# Side-chain changes in a minibinder against a DUF2019 protein

The target is a DUF2019 domain-containing protein from an unclassified Pontibacter.

Target sequence: MEKDLIEEYKSLAATCARTDYSDKASVKNHNKAVGRMSKIVEKIATGQTPEKTAQFIDLLNIPEHKTSLWAAIHILEKLSVNKENEQKALSVINLAAQGDSADALGYQYWLKNWKQNQK

Starting binder sequence: MSEEQRIEVIEELKEIVEGELKRLKESGGSKVKIKIMENLLEIVEEYKKQGLDPVPELMSEVARVIQKLRRQ

The predicted pose of the binder on its target:
């Protein structure tokens, strides 16, 4: 069965969310999933239709398994999108960066870096 | 983020994870916690070797896992 790139990306985010750090095989699957998610984004950036790009941007609406967060970073770092979608991706990351929890630290760091390096 | 910034973050994460691993071994931390930290270090090292992204999720996971293990 042929797998749609968007559905595959969502499945890979779920794999990452289920990582069992006490299990070396799970850790290896995590690393493979992360690499494959990046390759999916690269395929969309270089060879996919505007329709596929729009479908990827819709992942910003999917909070499960941090899918929207994975997508937001990938959009801002690897895709060319209009200002509206850029701001939508940033709003996802801004929300995750709020507060003082351990979960927010990476997104706070990313946002600080992003603001300093605006292009 | 720039490649230089990515490498700096990954090296800092490696230092953090190695420090926590050393702390657990010196304080007689459980074998499960030590194994979790060793596997987390492997993830961080693979990010460096393969150029994996995005890095902010890794930063948050390292912090979350360390915080969780310290509460146990």
């Amino acid at each position: 069965m042929e797998k749609d790139l968007i559905e595959e990306y969502k499945s890979l985010a779920a794999t990452c969310a289920r990582t069992d750090y006490s299990d070396k095989a799970s850790v290896k699957n995590h690393n493979k999933a992360v690499g494959r998610m990046s390759k999916i984004v690269e395929k969309i950036a270089t060879g996919q239709t505007p329709e596929k790009t729009a479908q990827f941007i819709d992942l910003l609406n999917i909070p499960e398994h941090k899918t929207s967060l994975w997508a937001a970073i990938h959009i801002l770092e690897k895709l060319s999108v209009n200002k509206e979608n850029e701001q939508k991706a940033l709003s996802v990351i801004n929300l995750a960066a709020q507060g003082d929890s351990a979960d927010a630290l990476g997104y706070q760091y990313w946002l600080k870096n992003w603001k300093q390096n605006q292009k | 983020m720039s490649e230089e910034q990515r490498i700096e973050v990954i090296e800092e994460l490696k230092e953090i994870v190695e420090g926590e691993l050393k702390r657990l071994k010196e304080s007689g931390g459980s074998k499960v916690k030590i194994k979790i930290m060793e596997n987390l270090l492997e993830i961080v090292e693979e990010y460096k070797k393969q150029g994996l992204d995005p890095v902010p999720e890794l930063m948050s996971e390292v912090a979350r896992v360390i915080q969780k293990l310290r509460r146990q």

All structures and binding outcomes described here are computed predictions, not measurements.

## Helix 2 and the start of helix 3

Step 1 changes Lys35 to Asn and Ile36 to Trp in binder helix 2. Ile36 rests against target Tyr21 and Ser22, which Lys35 only grazes. The pair greatly weakens predicted affinity and is dropped. Asn35 stays peripheral, Trp36 keeps Tyr21 but loses Ser22, and distant contacts shift. The indole may fit this target loop poorly, although neither change is isolated.

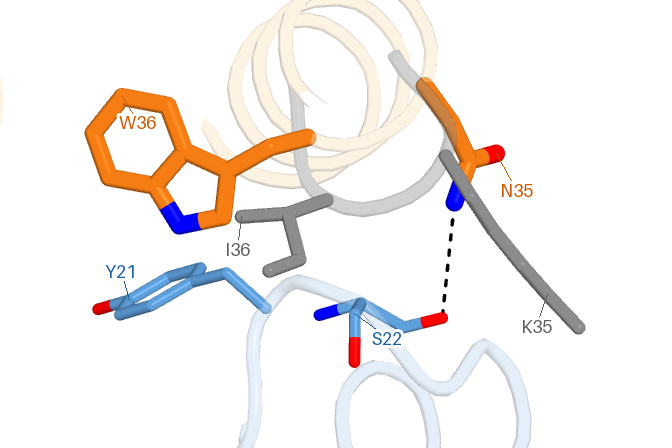
Ile36 to Trp and Lys35 to Asn beside target Tyr21 and Ser22, with old side chains gray, new ones orange and target residues blue. In every panel, a dashed line is a polar contact in that particular model; the description keeps to bonds found in a majority of the models.

Step 2 changes Ser60 to Phe in binder helix 3, where the serine hydrogen-bonds to the backbone of target Asp103 and Gly106. Against the working design, the variant ranks far lower for predicted binding and is discarded. Phe60 touches target Lys66, Ala102, Asp103 and Tyr107, but this packing apparently cannot replace the hydrogen bonds.

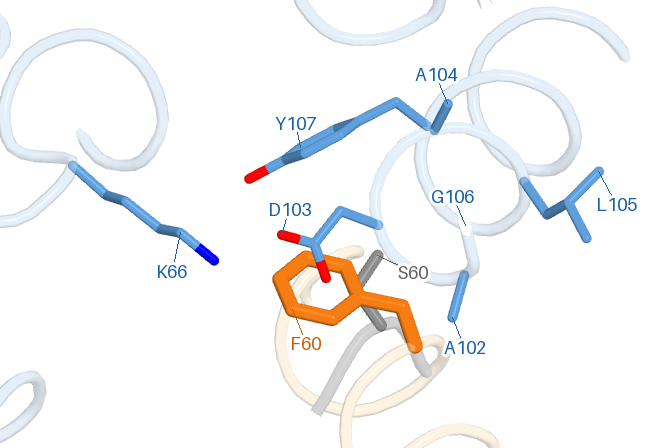
Ser60 to Phe, with target Lys66 and Ala102 through Tyr107.

Step 3 changes binder Asp53 to Ser and Pro56 to Ala. Asp53, in a loop, hydrogen-bonds to target Ser38 and His74 and forms a salt bridge with Lys78. Pro56, in helix 3, lies against target Ile73, Gly106, Tyr107 and Trp110. The changes leave a binder predicted to be about equally good, and are not kept. Ser53 bonds only to Ser38, through a backbone contact, and Ala56 loses Ile73, suggesting that the salt bridge is dispensable.

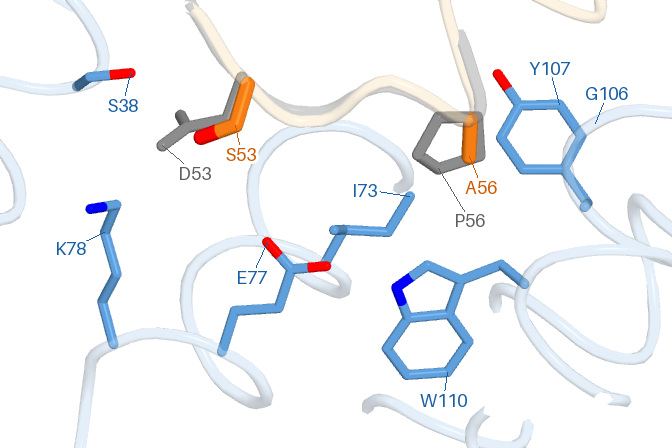
Asp53 to Ser and Pro56 to Ala, with target residues including Ser38, Ile73, Lys78 and Trp110.

Step 4 changes Gly29 to Ala, at a binder loop position without lasting target contact. Predicted binding afterward appears unchanged, and glycine stays. Alanine makes no stable contact either, which probably explains the indifference.

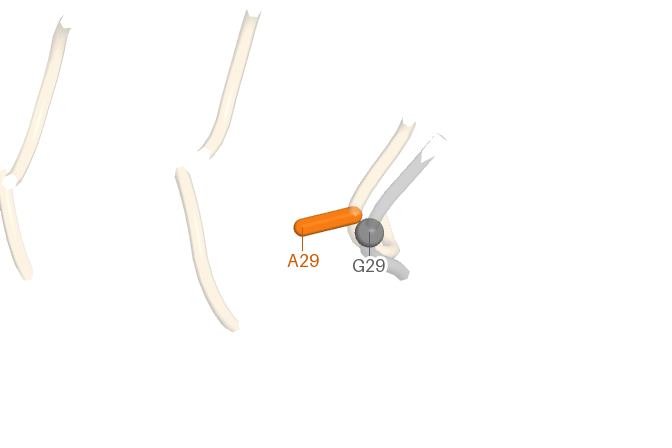
Gly29 to Ala, with no target residue near enough to draw.

Step 5 changes binder Ile36 to Ser, replacing the side chain that meets target Tyr21 and Ser22. The computed effect on binding is a decrease, so isoleucine stays. Ser36 retains only Tyr21, and binder Asp53 loses its hydrogen bonds to target Ser38 and His74. Both serine and tryptophan forfeit Ser22, suggesting that a medium-sized hydrophobic residue fits best.

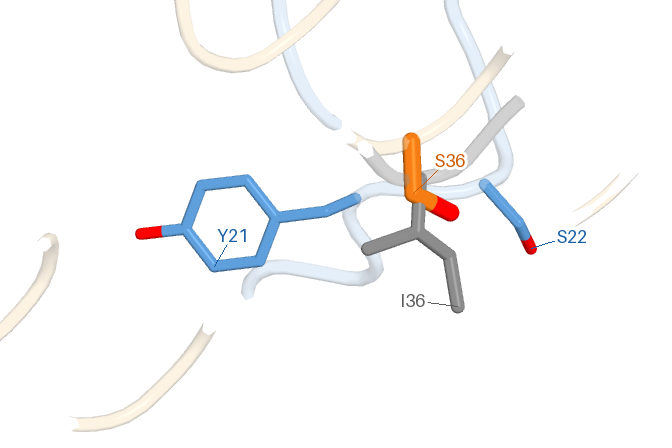
Ile36 to Ser beside target Tyr21 and Ser22.

## Around target Ile73 and Trp110

Step 6 changes binder Met1 to Ser and Pro56 to Ala. Met1 touches target Tyr109, while Pro56 contacts target Ile73, Gly106, Tyr107 and Trp110. The pair improves predicted affinity and enters the working design. Ser1 has no persistent contact, Ala56 keeps Gly106 and Trp110, and binder Gln67 reaches target Ala102. These contacts do not readily explain the gain, and neither change can be credited alone.

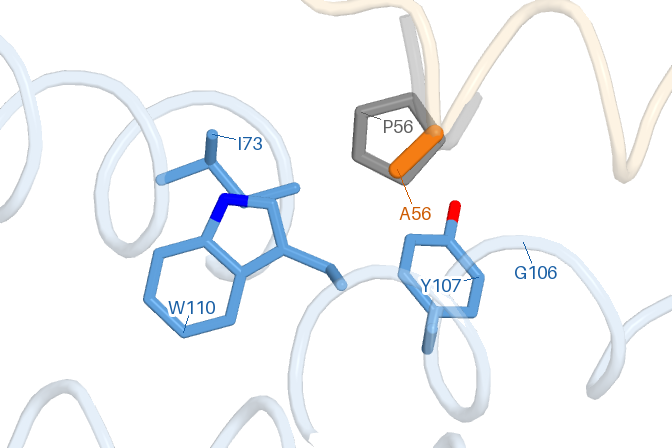
Pro56 to Ala among target Ile73, Gly106, Tyr107 and Trp110.

Step 7 changes Pro54 to Asn, in the binder loop lying on target Trp70 and Ile73. Compared with the working design, the variant ranks higher for predicted binding and replaces it. Asn54 keeps both partners, and binder Ala56 and Glu57 now lean on target Tyr107 and Lys66, respectively. Binder Asp53 no longer sits near the like charge of target Glu77. Removing the rigid proline may let the loop settle more favorably.

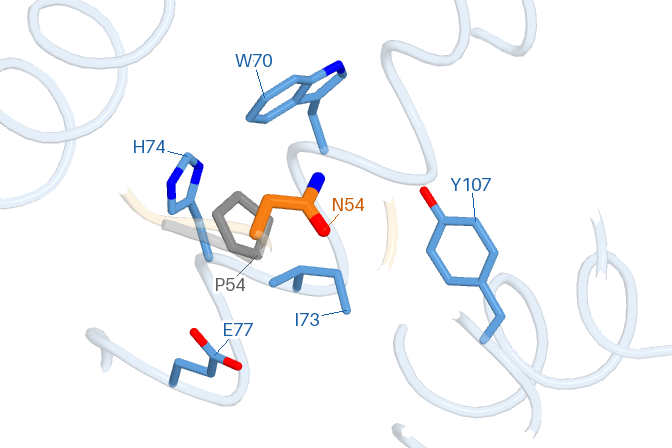
Pro54 to Asn, with target Trp70, Ile73, His74, Glu77 and Tyr107.

## Helices 1 and 2 and their neighbors

Step 8 changes binder Gln5 to Glu, Glu42 to Gln and Val65 to Leu. Gln5 touches target Asn113 and hydrogen-bonds to Asn117, Glu42 pairs with target Lys24, and Val65 contacts target Tyr21. The changes leave the modelled binder about as strong as before, and are set aside. Glu5 and Gln42 make only glancing contacts, while Leu65 keeps Tyr21. The lost polar interactions seem to contribute little.

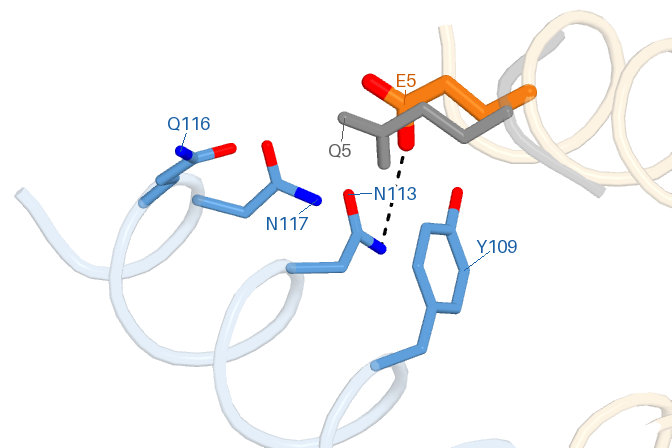
Gln5 to Glu near target Tyr109, Asn113, Gln116 and Asn117.

Step 9 changes binder Glu42 to Asp, shortening the acid that forms a salt bridge with target Lys24. Computed binding afterward looks much the same, and glutamate remains. Asp42 scarcely reaches Lys24, again implying that this bridge is worth little.

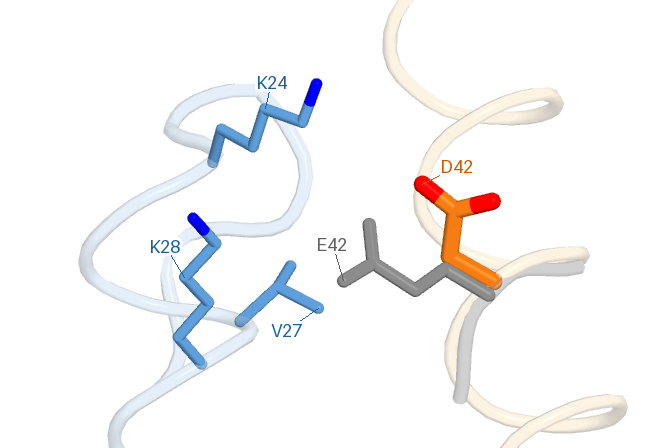
Glu42 to Asp near target Lys24, Val27 and Lys28.

Step 10 changes binder Ile43 to Val and Gln50 to Arg. Ile43, in helix 2, sits against target Tyr21, Val27 and His30, while the loop residue Gln50 has no regular partner. The predicted effect on binding is negligible, and neither change is kept. Val43 retains only His30, and Arg50 skims target Asn31, Lys32 and Gly35. A smaller hydrophobic residue seems tolerable at binder position 43.

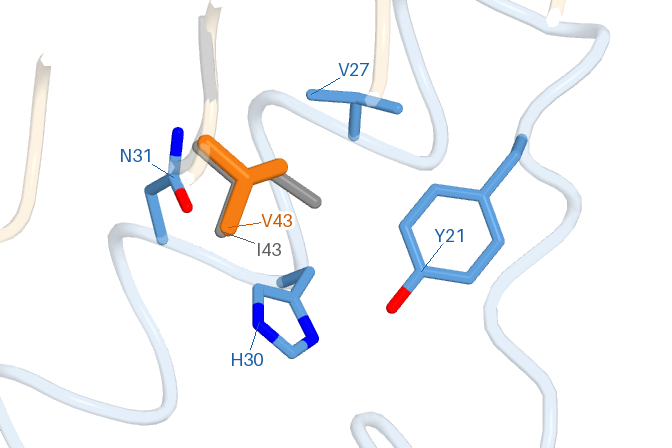
Ile43 to Val, with target Tyr21, Val27, His30 and Asn31.

Step 11 changes binder Gln5 to Arg, Ile43 to Val and Ala56 to Gly. Gln5 meets target Asn113 and Asn117; Ile43 meets target Tyr21, Val27 and His30; and Ala56 meets target Gly106, Tyr107 and Trp110. The combination sharply weakens predicted affinity and is rejected. Arg5 hydrogen-bonds to target Asn113 and Gln116, Val43 keeps His30, and Gly56 is nearly out of contact. Binder Ser60 also loses its bond to Gly106. Since Val43 is tolerated in step 10, suspicion falls on the arginine or on glycine, which removes packing and can loosen a helix.

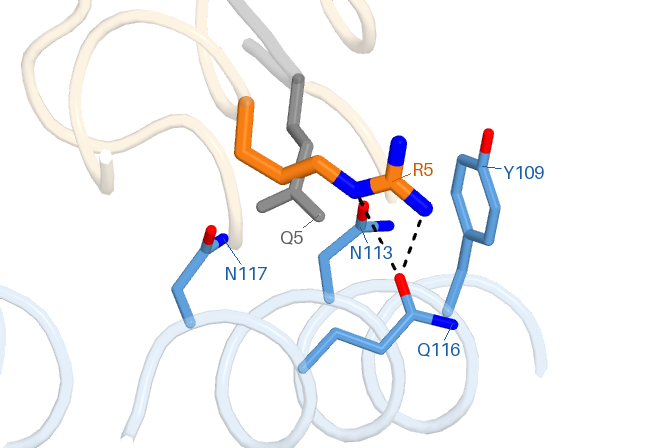
Gln5 to Arg near target Tyr109, Asn113, Gln116 and Asn117.

## Along helix 3 and its flanks

Step 12 changes binder Glu12 to Ile, Asp53 to Ser and Arg64 to Lys. Glu12 has no stable target partner, Asp53 engages target Ser38, His74 and Lys78, and Arg64 brushes target Tyr21, Ala102 and Asp103. The variant ranks about level with the working design for predicted binding and is not adopted. Ile12 grazes target Tyr109, and Ser53 keeps the hydrogen bonds without the salt bridge. Lys64 pairs with Asp103 but approaches the positive target Lys66, so gains and losses may cancel.

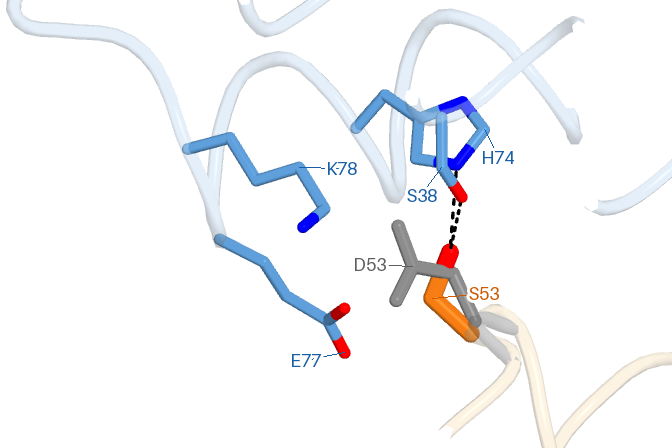
Asp53 to Ser, with target Ser38, His74, Glu77 and Lys78.

Step 13 changes binder Leu40 to Glu, Ile43 to Asp and Ala56 to Leu. Leu40 and Ile43 both contact target Tyr21, Ile43 also reaches target Val27 and His30, and Ala56 faces target Gly106, Tyr107 and Trp110. The changes leave a far weaker binder in the prediction and are discarded. The complex cannot be modelled reliably, so the new contacts are unknown. Burial of acids and crowding by leucine are both plausible causes.

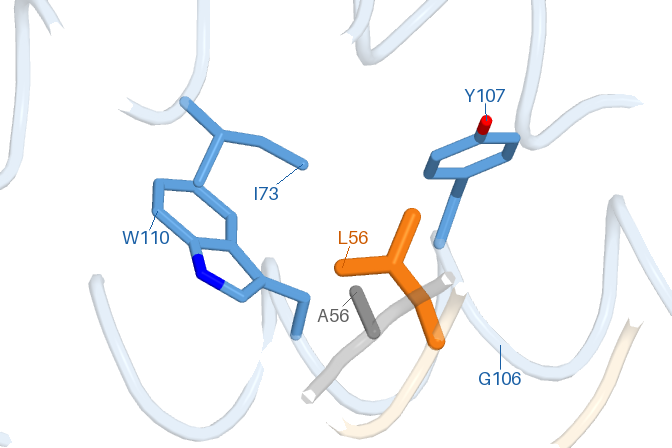
Ala56 to Leu, with target Ile73, Gly106, Tyr107 and Trp110.

Step 14 changes binder Glu61 to Gln. The glutamate hydrogen-bonds to target Tyr21 and pairs with target Lys66, but lies near the target's acidic Asp103. Modelled binding afterward appears unaltered, and Glu61 stays. Gln61 hydrogen-bonds to target Tyr21 and His30. Losing the charge probably removes attraction and repulsion together.

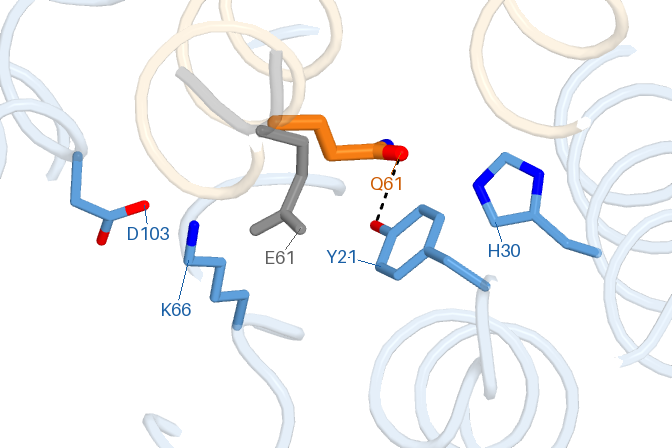
Glu61 to Gln among target Tyr21, His30, Lys66 and Asp103.

Step 15 changes binder Glu42 to Tyr and Ser60 to Lys. Glu42 pairs with target Lys24, and Ser60 bonds to the backbone of target Asp103 and Gly106. The computed effect on binding is a large decrease, and both changes are dropped. Tyr42 lies along target Lys24, Val27 and Lys28. Lys60 touches target Asp103 and Tyr107, but loses the backbone bonds and nears the like charge of target Lys66. The parallel with step 2 makes position 60 the likelier cause.

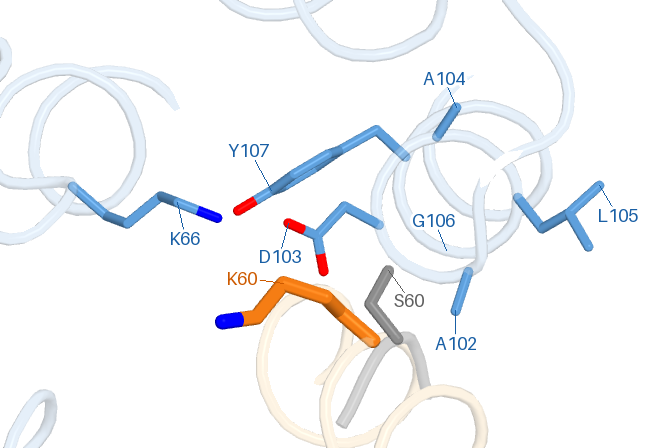
Ser60 to Lys, with target Lys66 and Ala102 through Tyr107.

Step 16 changes binder Ile43 to Val, Glu57 to Tyr and Ser60 to Asn. Ile43 contacts target Tyr21, Val27 and His30; Glu57 pairs with target Lys66 and hydrogen-bonds to Tyr107; and Ser60 bonds to the target backbone at Asp103 and Gly106. The combination improves predicted affinity and is kept. Val43 touches Val27, and Tyr57 settles against target Cys16 and Trp70. Asn60 preserves the backbone bonds and extends them to target Leu105. Elsewhere, binder Arg6 pairs with target Glu77, and binder Tyr47 engages target His30. Aromatic packing and added hydrogen bonding may both help, but their contributions cannot be separated.

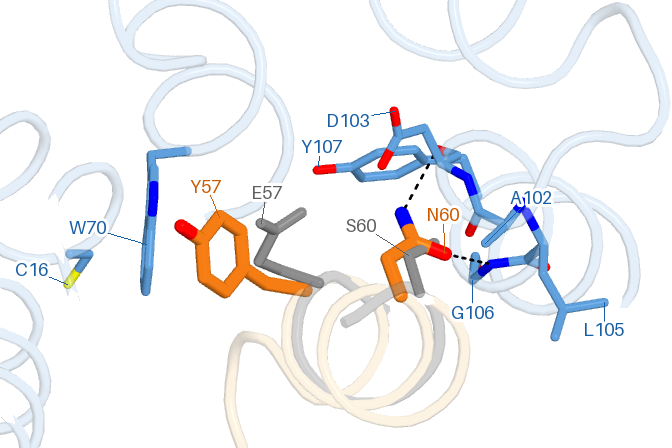
Ser60 to Asn and Glu57 to Tyr, with target residues including Cys16, Trp70, Asp103, Leu105 and Gly106.

## The whole interface

The best design comes from step 16 and is predicted to bind far better than the starting binder. It carries Met1 to Ser, Ile43 to Val, Pro54 to Asn, Pro56 to Ala, Glu57 to Tyr and Ser60 to Asn.

Final binder sequence: SSEEQRIEVIEELKEIVEGELKRLKESGGSKVKIKIMENLLEVVEEYKKQGLDNVAYLMNEVARVIQKLRRQ

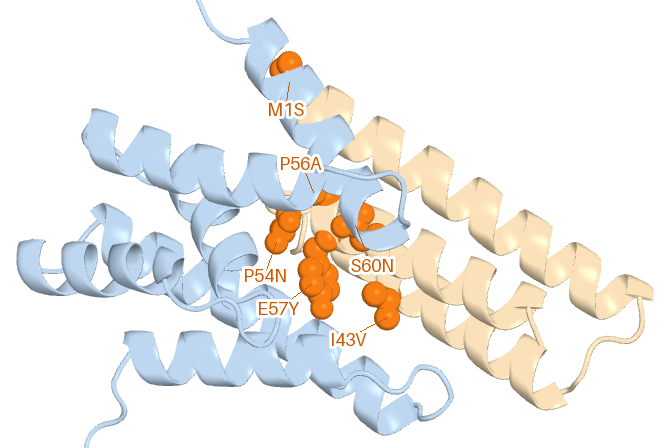
The final complex, with the target pale blue, the binder pale orange and side chains that differ from the start as orange spheres.

The predictions favor a compact polar residue at binder position 60, Ser or Asn, that hydrogen-bonds to the target backbone between Asp103 and Gly106. Around target Tyr21 and Val27, the favored designs keep aliphatic residues at binder positions 36, 40, 43 and 65, with the clearest evidence for Ile36. Near target Trp70 and Tyr107, they favor binder Asn54 over proline, along with Ala56 and Tyr57, which are supported only in combinations. Salt bridges from binder positions 42, 53 and 61 appear optional.

The predictions argue against Phe at binder position 60 and Ser at 36. On the less direct evidence of combined changes, they also disfavor Lys at 60, Trp at 36, Gly or Leu at 56, and acids at 40 and 43.